# Tuning a nanobody against a Lactobacillus epimerase/dehydratase

The target was an NAD-dependent epimerase/dehydratase family protein from Lactobacillus paragasseri, possibly just one domain of it.

Target sequence: MRVLVIGGAGYIGSHAVRKLIEKGNDVVVLDSLYTGHRKAVDKKAKFYQGDIEDTNLVSKILRDENIDAVMHFAAY

The site combined largely hydrophobic strands with two flanking helices and nearby loops. The binder, a nanobody, reached it with all three CDR loops.

Starting binder: QVQLQESGGGLVQPGGSLRLSCAASGSFFRITLMGWYRQDPGKGRELVALIIGESRTFYAGSVKGRFTISRDNAKNTVYLEMSSLKPEDTAVYYCNANVLTRGFDVLDFWGQGTQVTVSS

In silico complex, binder last:
């Protein structure tokens, strides 16, 4: 699957990204980097910097990346 | 294993309103997205609305301003409030959920569908 991971540069989200890639998924990450860290994101994942509240950006990612599934991890 | 049960479809006149419900049950680590798709016979499914997490909503352009998706977390239920219905909204409406397992497998689940017919 192509999986969008929102909050994928945070503590829990980056772990999930790594595991999803190990399972053979294509992963796209959206993170604002407010509390997350770009270095935590697996290099095989495509990265977008932005906030889930940017509904235009999220809609564009969903369309342009042919996303099959969405995972959302809170920044907290 | 997640089961999705849609309800609330039916026949309505143009300009009318309906409320669809989708109740999720079963064993899962996390449901991270729920949504509604629709399909005419002989065509592919079309995204209608998504709710991501607890409150982030996204809509197809053709329904924006007329449809509202919401979620009741206590009941694991998602709703689609449809207003100002048009004949072109006639379709089978499917509920969809994305589920993460404890083993980090991503699964998608579909309901059986509920018919919405808008006809004068």
């Amino acid at each position: 699957m192509r999986v969008l991971v929102i909050g994928g540069a945070g503590y829990i989200g980056s772990h999930a990204v790594r595991k999803l890639i190990e399972k053979g998924n294509d992963v796209v990450v959206l993170d604002s980097l407010y509390t997350g860290h770009r270095k935590a994101v697996d290099k095989k994942a495509k990265f977008y910097q932005g906030d889930i509240e940017d509904t235009n950006l999220v809609s564009k990612i969903l369309r342009d990346e042919n996303i099959d599934a969405v995972m959302h991890f809170a920044a907290y | 294993q997640v089961q999705l049960q849609e309800s609330g479809g039916g026949l309505v006149q143009p300009g009318g309103s309906l409320r669809l419900s989708c109740a999720a049950s079963g064993s899962f680590f996390r449901i991270t997205l729920m949504g509604w798709y629709r399909q005419d016979p002989g065509k592919g499914r079309e995204l209608v609305a998504l709710i991501i997490g607890e409150s982030r909503t996204f809509y197809a352009g053709s329904v924006k301003g007329r449809f509202t998706i919401s979620r009741d977390n206590a009941k694991n239920t998602v709703y689609l409030e449809m207003s100002s219905l048009k004949p072109e909204d006639t379709a089978v409406y499917y509920c969809n959920a994305n589920v993460l397992t404890r083993g980090f497998d991503v699964l998608d689940f579909w309901g059986q569908g509920t018919q919405v017919t808008v006809s004068s």

Every structure and outcome here was computed, with no affinity measurements behind it. Numbering runs sequentially along each chain rather than by an antibody scheme. All mutations were in the binder, each made on the best sequence so far, the working design.

## CDR3 and the target's first helix

Gly103→Asp added a negative charge where glycine had only grazed the target's Lys23. The prediction left affinity about where it was, and the mutation was not kept. Aspartate also only grazed Lys23, forming no salt bridge, while the binder's Val106 lost contact with target Met71.

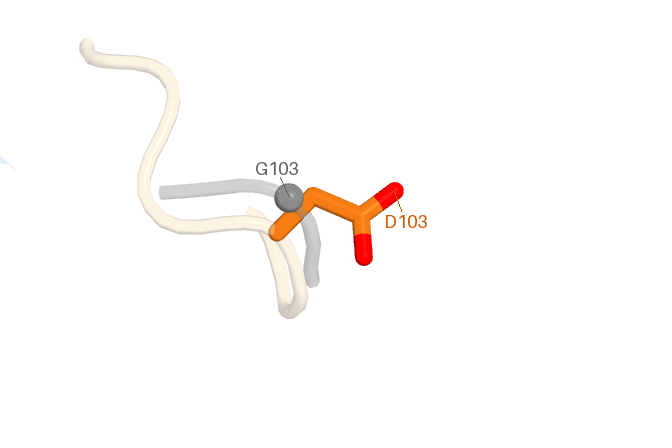
Gly103→Asp, with no target residue near enough to draw; close-ups show old side chains in gray, new ones in orange and target residues in blue. These views use one predicted model apiece and draw its polar contacts as dashes; the discussion ignores those that don't recur across predictions.

Phe104→Ile removed a ring that lay against the target's His15, Ala16 and Lys19. Adding it was expected to weaken binding, so phenylalanine stayed. No reliable bound structure emerged. A shorter, branched side chain probably could not cover the helix as the flat ring did.

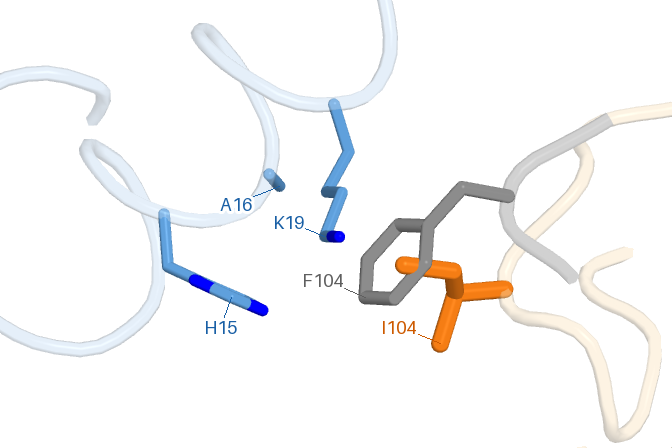
Phe104→Ile, overlaid on the earlier pose, with target His15, Ala16 and Lys19.

## CDR1, the central strand and its surroundings

Leu33→Ala trimmed a CDR1 side chain that rested on the target's Val70. Predicted binding improved, and this became the working design. Alanine hardly reached Val70, but the binder's Leu50 now met target Leu62, and its Val106 met target Val3. Binder Arg56 stopped packing against target Glu53 but kept their salt bridge. Removing bulk may have let neighboring residues settle closer.

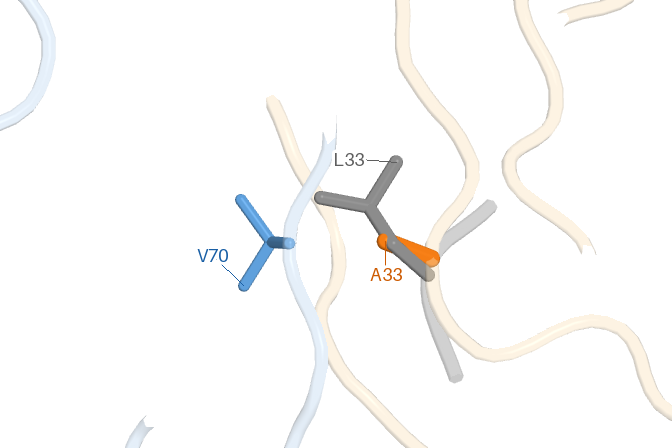
Leu33→Ala beside target Val70.

Ser55→Asp changed a CDR2 residue with no lasting target contact. The modelled association was on par with the working design, which was retained. Aspartate found no partner either, so its charge presumably faced solvent.

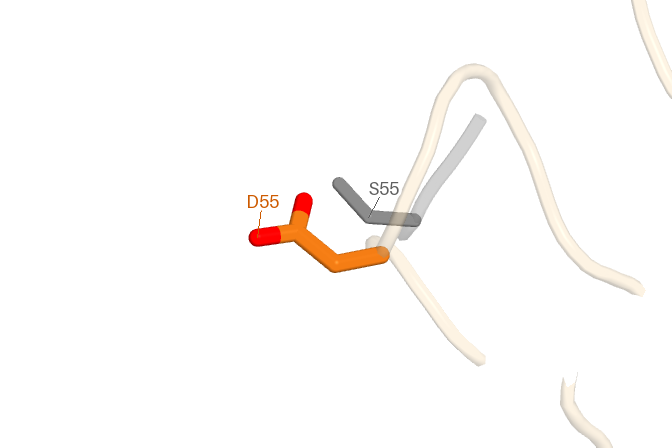
Ser55→Asp, with no target residue close enough to show.

Ala33→Leu + Ser55→Asp replaced the alanine that skimmed target Val70 and the serine that had no steady partner. The pair appeared to lower predicted affinity and was discarded. Leucine packed on Val70 again and binder Arg56 regained its packing on target Glu53, but binder Val106 lost target Met71. Since Ser55→Asp alone had been neutral, leucine was the likely cause: a direct contact can apparently cost more than it contributes.

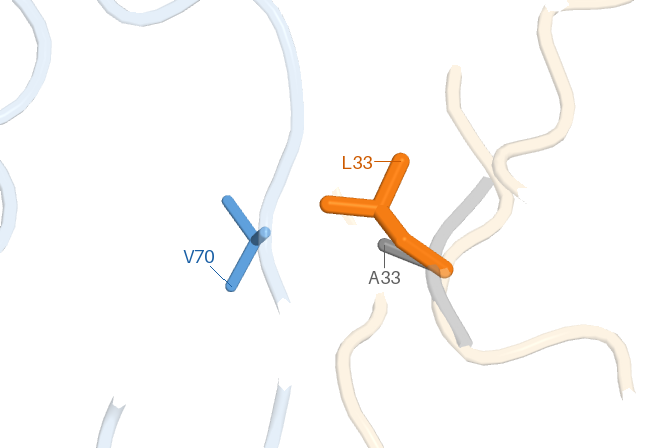
Ala33→Leu beside target Val70.

Leu107→Met altered a CDR3 residue that only brushed the target's Met1. It was expected to make no real difference to binding and was not adopted. Methionine remained just as peripheral, suggesting that its flexibility offered little here.

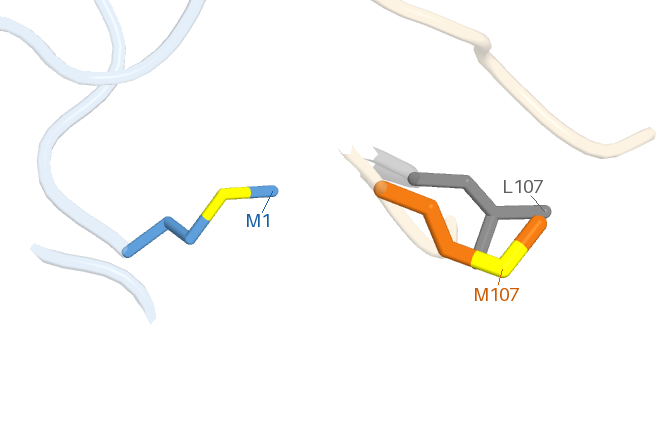
Leu107→Met near target Met1.

Thr32→Glu replaced a residue that hydrogen-bonded to the backbone of target Val70 and packed on target Met71. Computed binding was essentially unchanged, so threonine stayed. Glutamate kept the Met71 contact and bonded to the backbone of target His72 instead. One backbone bond seemingly substituted for the other.

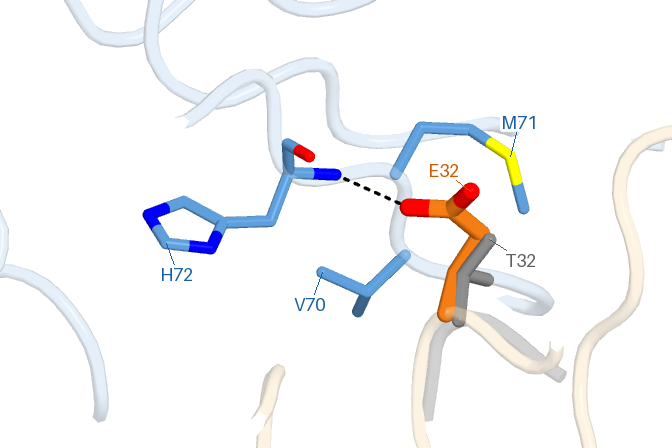
Thr32→Glu with target Val70, Met71 and His72.

## CDR2 and the helices on either side

Phe58→Gly stripped away a ring that sat on the target's Thr55 and Val58. Association was predicted to be less favorable than for the working design, and the mutation was dropped. The complex could not be modelled with confidence. Glycine would leave that helical patch uncovered and might also loosen the binder's backbone.

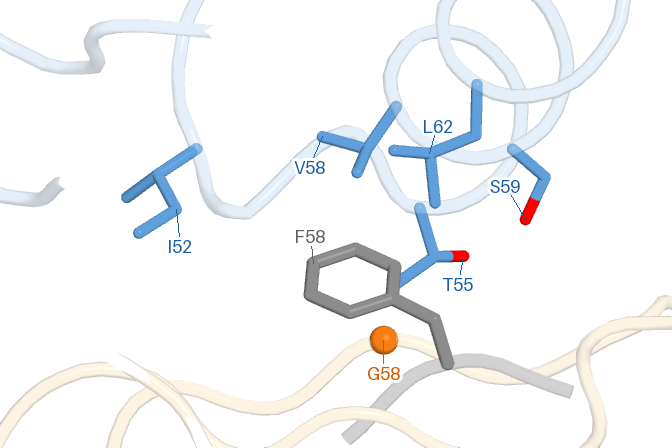
Phe58→Gly with target Ile52, Thr55, Val58, Ser59 and Leu62.

Phe104→Leu put an aliphatic side chain in place of the CDR3 ring on target His15, Ala16 and Lys19. Affinity seemed lower in the prediction, and phenylalanine was retained. Leucine made only glancing contact with His15 and Lys19, and binder Val106 shifted from target Val3 to Leu20. As with isoleucine, hydrophobicity without the ring's reach was apparently insufficient.

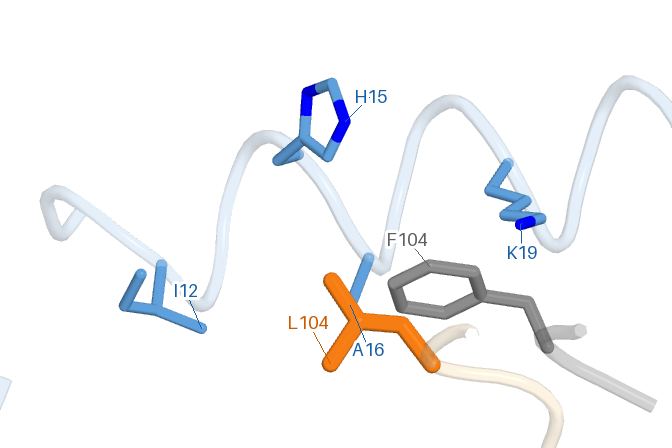
Phe104→Leu with target Ile12, His15, Ala16 and Lys19.

Arg56→Ser shortened a residue that packed on target Ile52 and formed a salt bridge with target Glu53. The change was expected to leave binding much the same and was not carried forward. Serine lost the bridge but still touched target Ile52, as did the binder's own Ile52 now, and binder Val106 gained target Leu20. The bridge may have been worth little, as exposed ion pairs often are, or the new packing may have compensated.

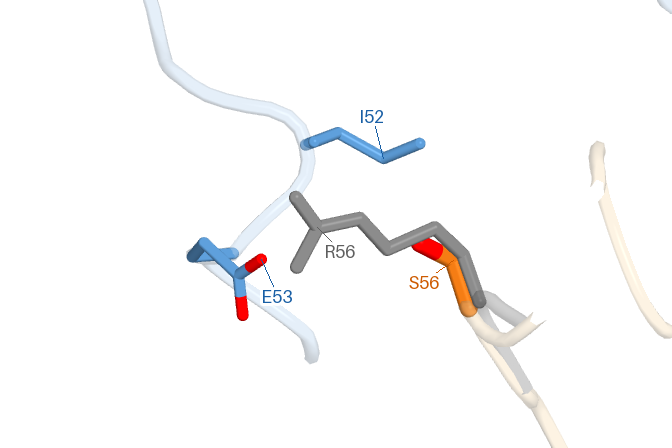
Arg56→Ser with target Ile52 and Glu53.

Leu50→Asn put an amide where leucine had packed against the target's Leu62. Predicted binding fell, so leucine remained. There was no dependable pose to inspect, but the two side chains are similar in size, which points to the cost of placing a polar group against a nonpolar surface.

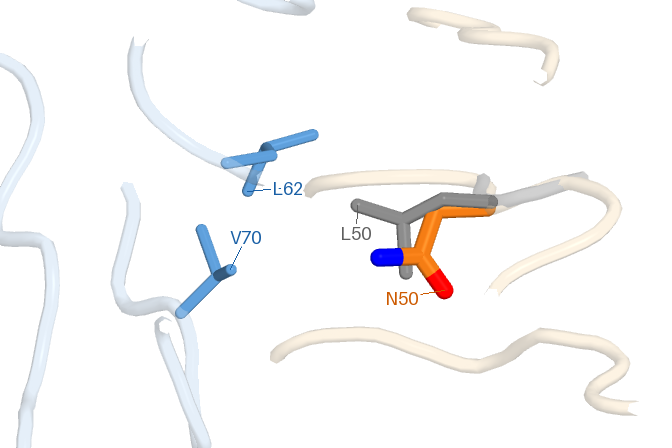
Leu50→Asn with target Leu62 and Val70.

Phe58→Trp + Leu107→Val enlarged the ring on target Thr55 and Val58 and shortened the residue brushing target Met1. The computed association was disfavored relative to the working design, and neither mutation was kept. The binder could not be placed reliably. Tryptophan may have been too bulky, but neither change was tried alone, so valine could also have been responsible.

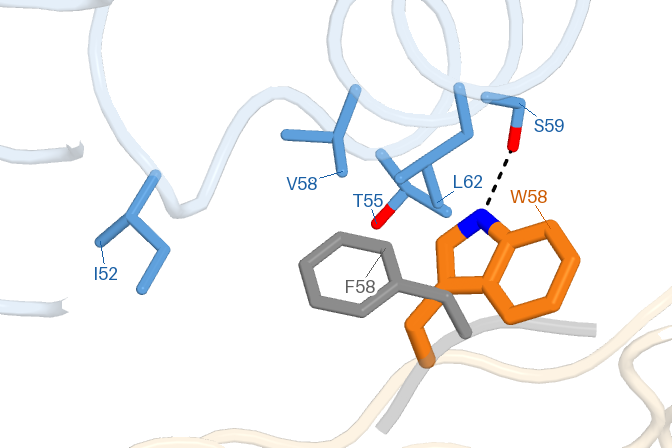
Phe58→Trp with target Ile52, Thr55, Val58, Ser59 and Leu62.

## The strand backbone and the first helix

Thr32→Ile removed the hydroxyl from the residue that bonded to target Val70's backbone and leaned on Met71. Predicted affinity came out far lower, and the mutation was rejected. No convincing complex formed. Given that glutamate had been tolerated, this position probably needed a side chain able to hydrogen-bond to the target's backbone.

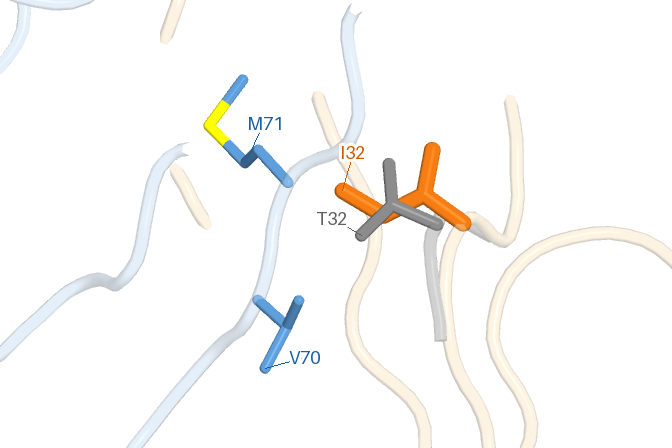
Thr32→Ile with target Val70 and Met71.

Asn98→Tyr enlarged a CDR3 residue that packed on target Ala69 and also hydrogen-bonded to target Val70's backbone. It was expected to make binding much weaker, so asparagine stayed. The pose was again uncertain. Tyrosine's ring would likely crowd the strand and hold its hydroxyl too far out to replace the amide's bond.

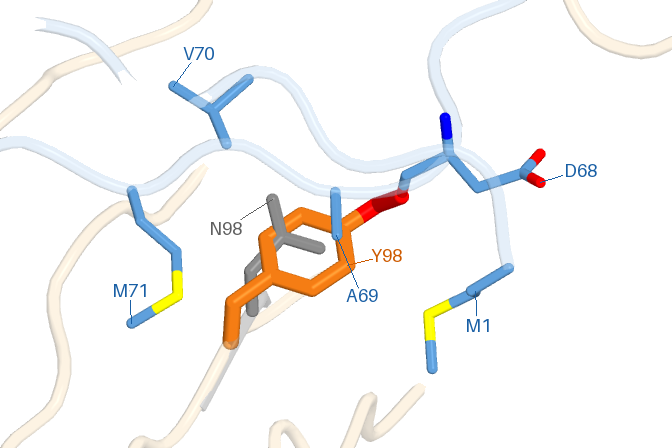
Asn98→Tyr with target Met1, Asp68, Ala69, Val70 and Met71.

Phe104→His set a smaller, polar ring where phenylalanine covered target His15, Ala16 and Lys19. Modelled binding was sharply reduced, and the working design stood. No trustworthy pose was found. Together with the isoleucine and leucine results, this suggested that the helix favored a side chain that was both broad and hydrophobic.

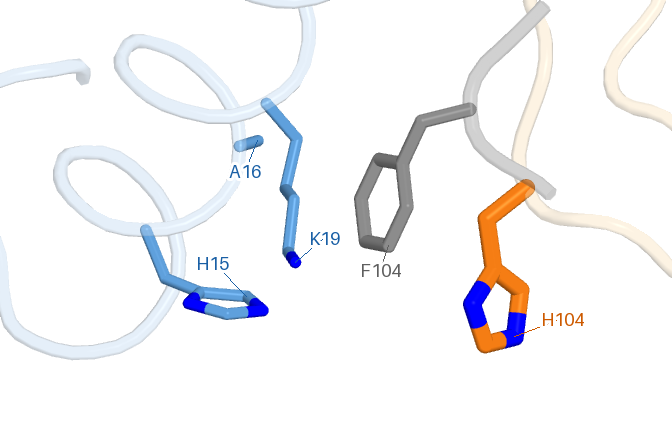
Phe104→His, superimposed on the earlier pose, with target His15, Ala16 and Lys19.

## The rim of the interface

Phe29→Asp swapped a CDR1 ring with no stable target contact for a small acid. The predicted association was strongly favored over the working design, and this variant took its place. Aspartate made no stable contact either, and the binder's Ile52 lost target His72, so the contacts did not explain the gain. An effect on CDR1's shape or solvent exposure was one possibility.

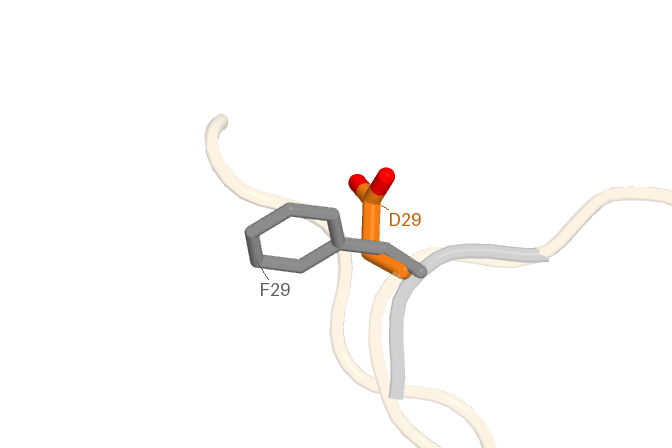
Phe29→Asp, with no target residue within drawing range.

Arg30→Trp + Asp108→Asn changed an arginine that skimmed target His72 and Phe73 and an aspartate that packed on target Met1. The pair appeared to raise predicted affinity, and both mutations entered the working design. Tryptophan packed against Phe73, while asparagine kept Met1 and added a hydrogen bond to the backbone of target Asp68. Binder Phe104 lost target His15, and binder Val106 lost target Met71. Aromatic packing, the new bond or removing a negative charge near Asp68 could each have helped, but the mutations were never separated.

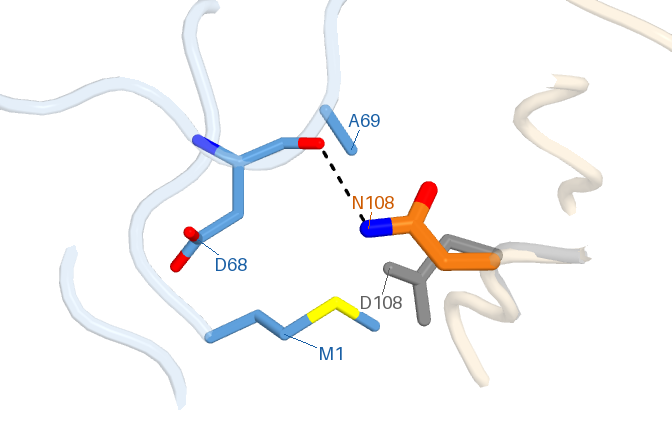
Asp108→Asn with target Met1, Asp68 and Ala69.

Tyr59→Leu replaced a CDR2 residue that just reached the target's Ser59. Binding was expected to be about the same, and tyrosine stayed. Leucine had no persistent contact, implying that the original touch contributed little.

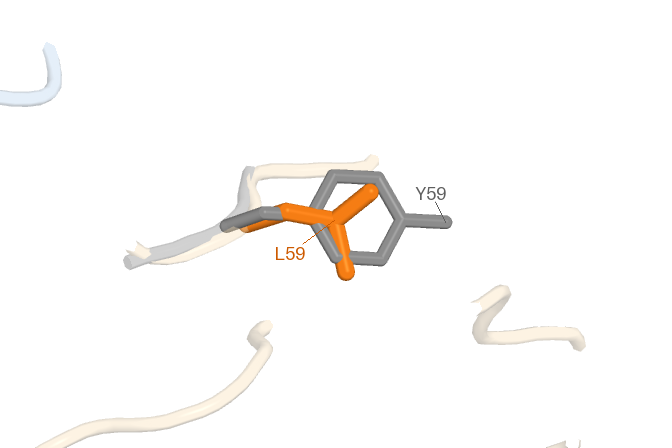
Tyr59→Leu, with no target residue near enough to appear.

## What the target wants from a binder

The best design carried Phe29→Asp + Arg30→Trp + Leu33→Ala + Asp108→Asn. It had a confidently modelled interface and was predicted to bind far better than the starting nanobody.

Final binder: QVQLQESGGGLVQPGGSLRLSCAASGSFDWITAMGWYRQDPGKGRELVALIIGESRTFYAGSVKGRFTISRDNAKNTVYLEMSSLKPEDTAVYYCNANVLTRGFDVLNFWGQGTQVTVSS

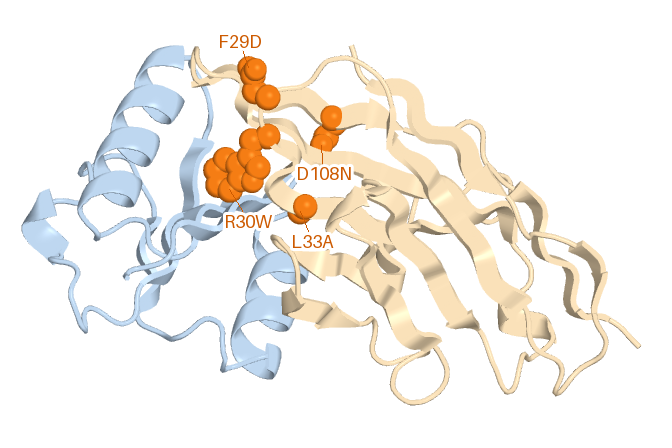
The final complex, with the target in pale blue, the binder in pale orange and side chains that differ from the start as orange spheres.

The predictions favored polar anchors along the target's strand backbone: Asn98, and threonine or glutamate at binder position 32, with a small alanine at 33. On the helices they favored hydrophobic cover, with binder Phe104 on target Ala16 and Lys19, Phe58 on target Thr55 and Val58, and Leu50 on target Leu62. At the rim they preferred Asp29, for unclear reasons, and Trp30 with Asn108 as a pair.

Binder Ile52, Leu100, Asp105 and Val106 also made contacts but were never varied. Positions 55, 59, 103 and 107 tolerated the single changes tried, and Arg56's salt bridge appeared dispensable. The predictions argued against a nonpolar residue at 32, extra bulk at 33 or 98, a polar residue at 50, and giving up the phenylalanine at 58 or 104.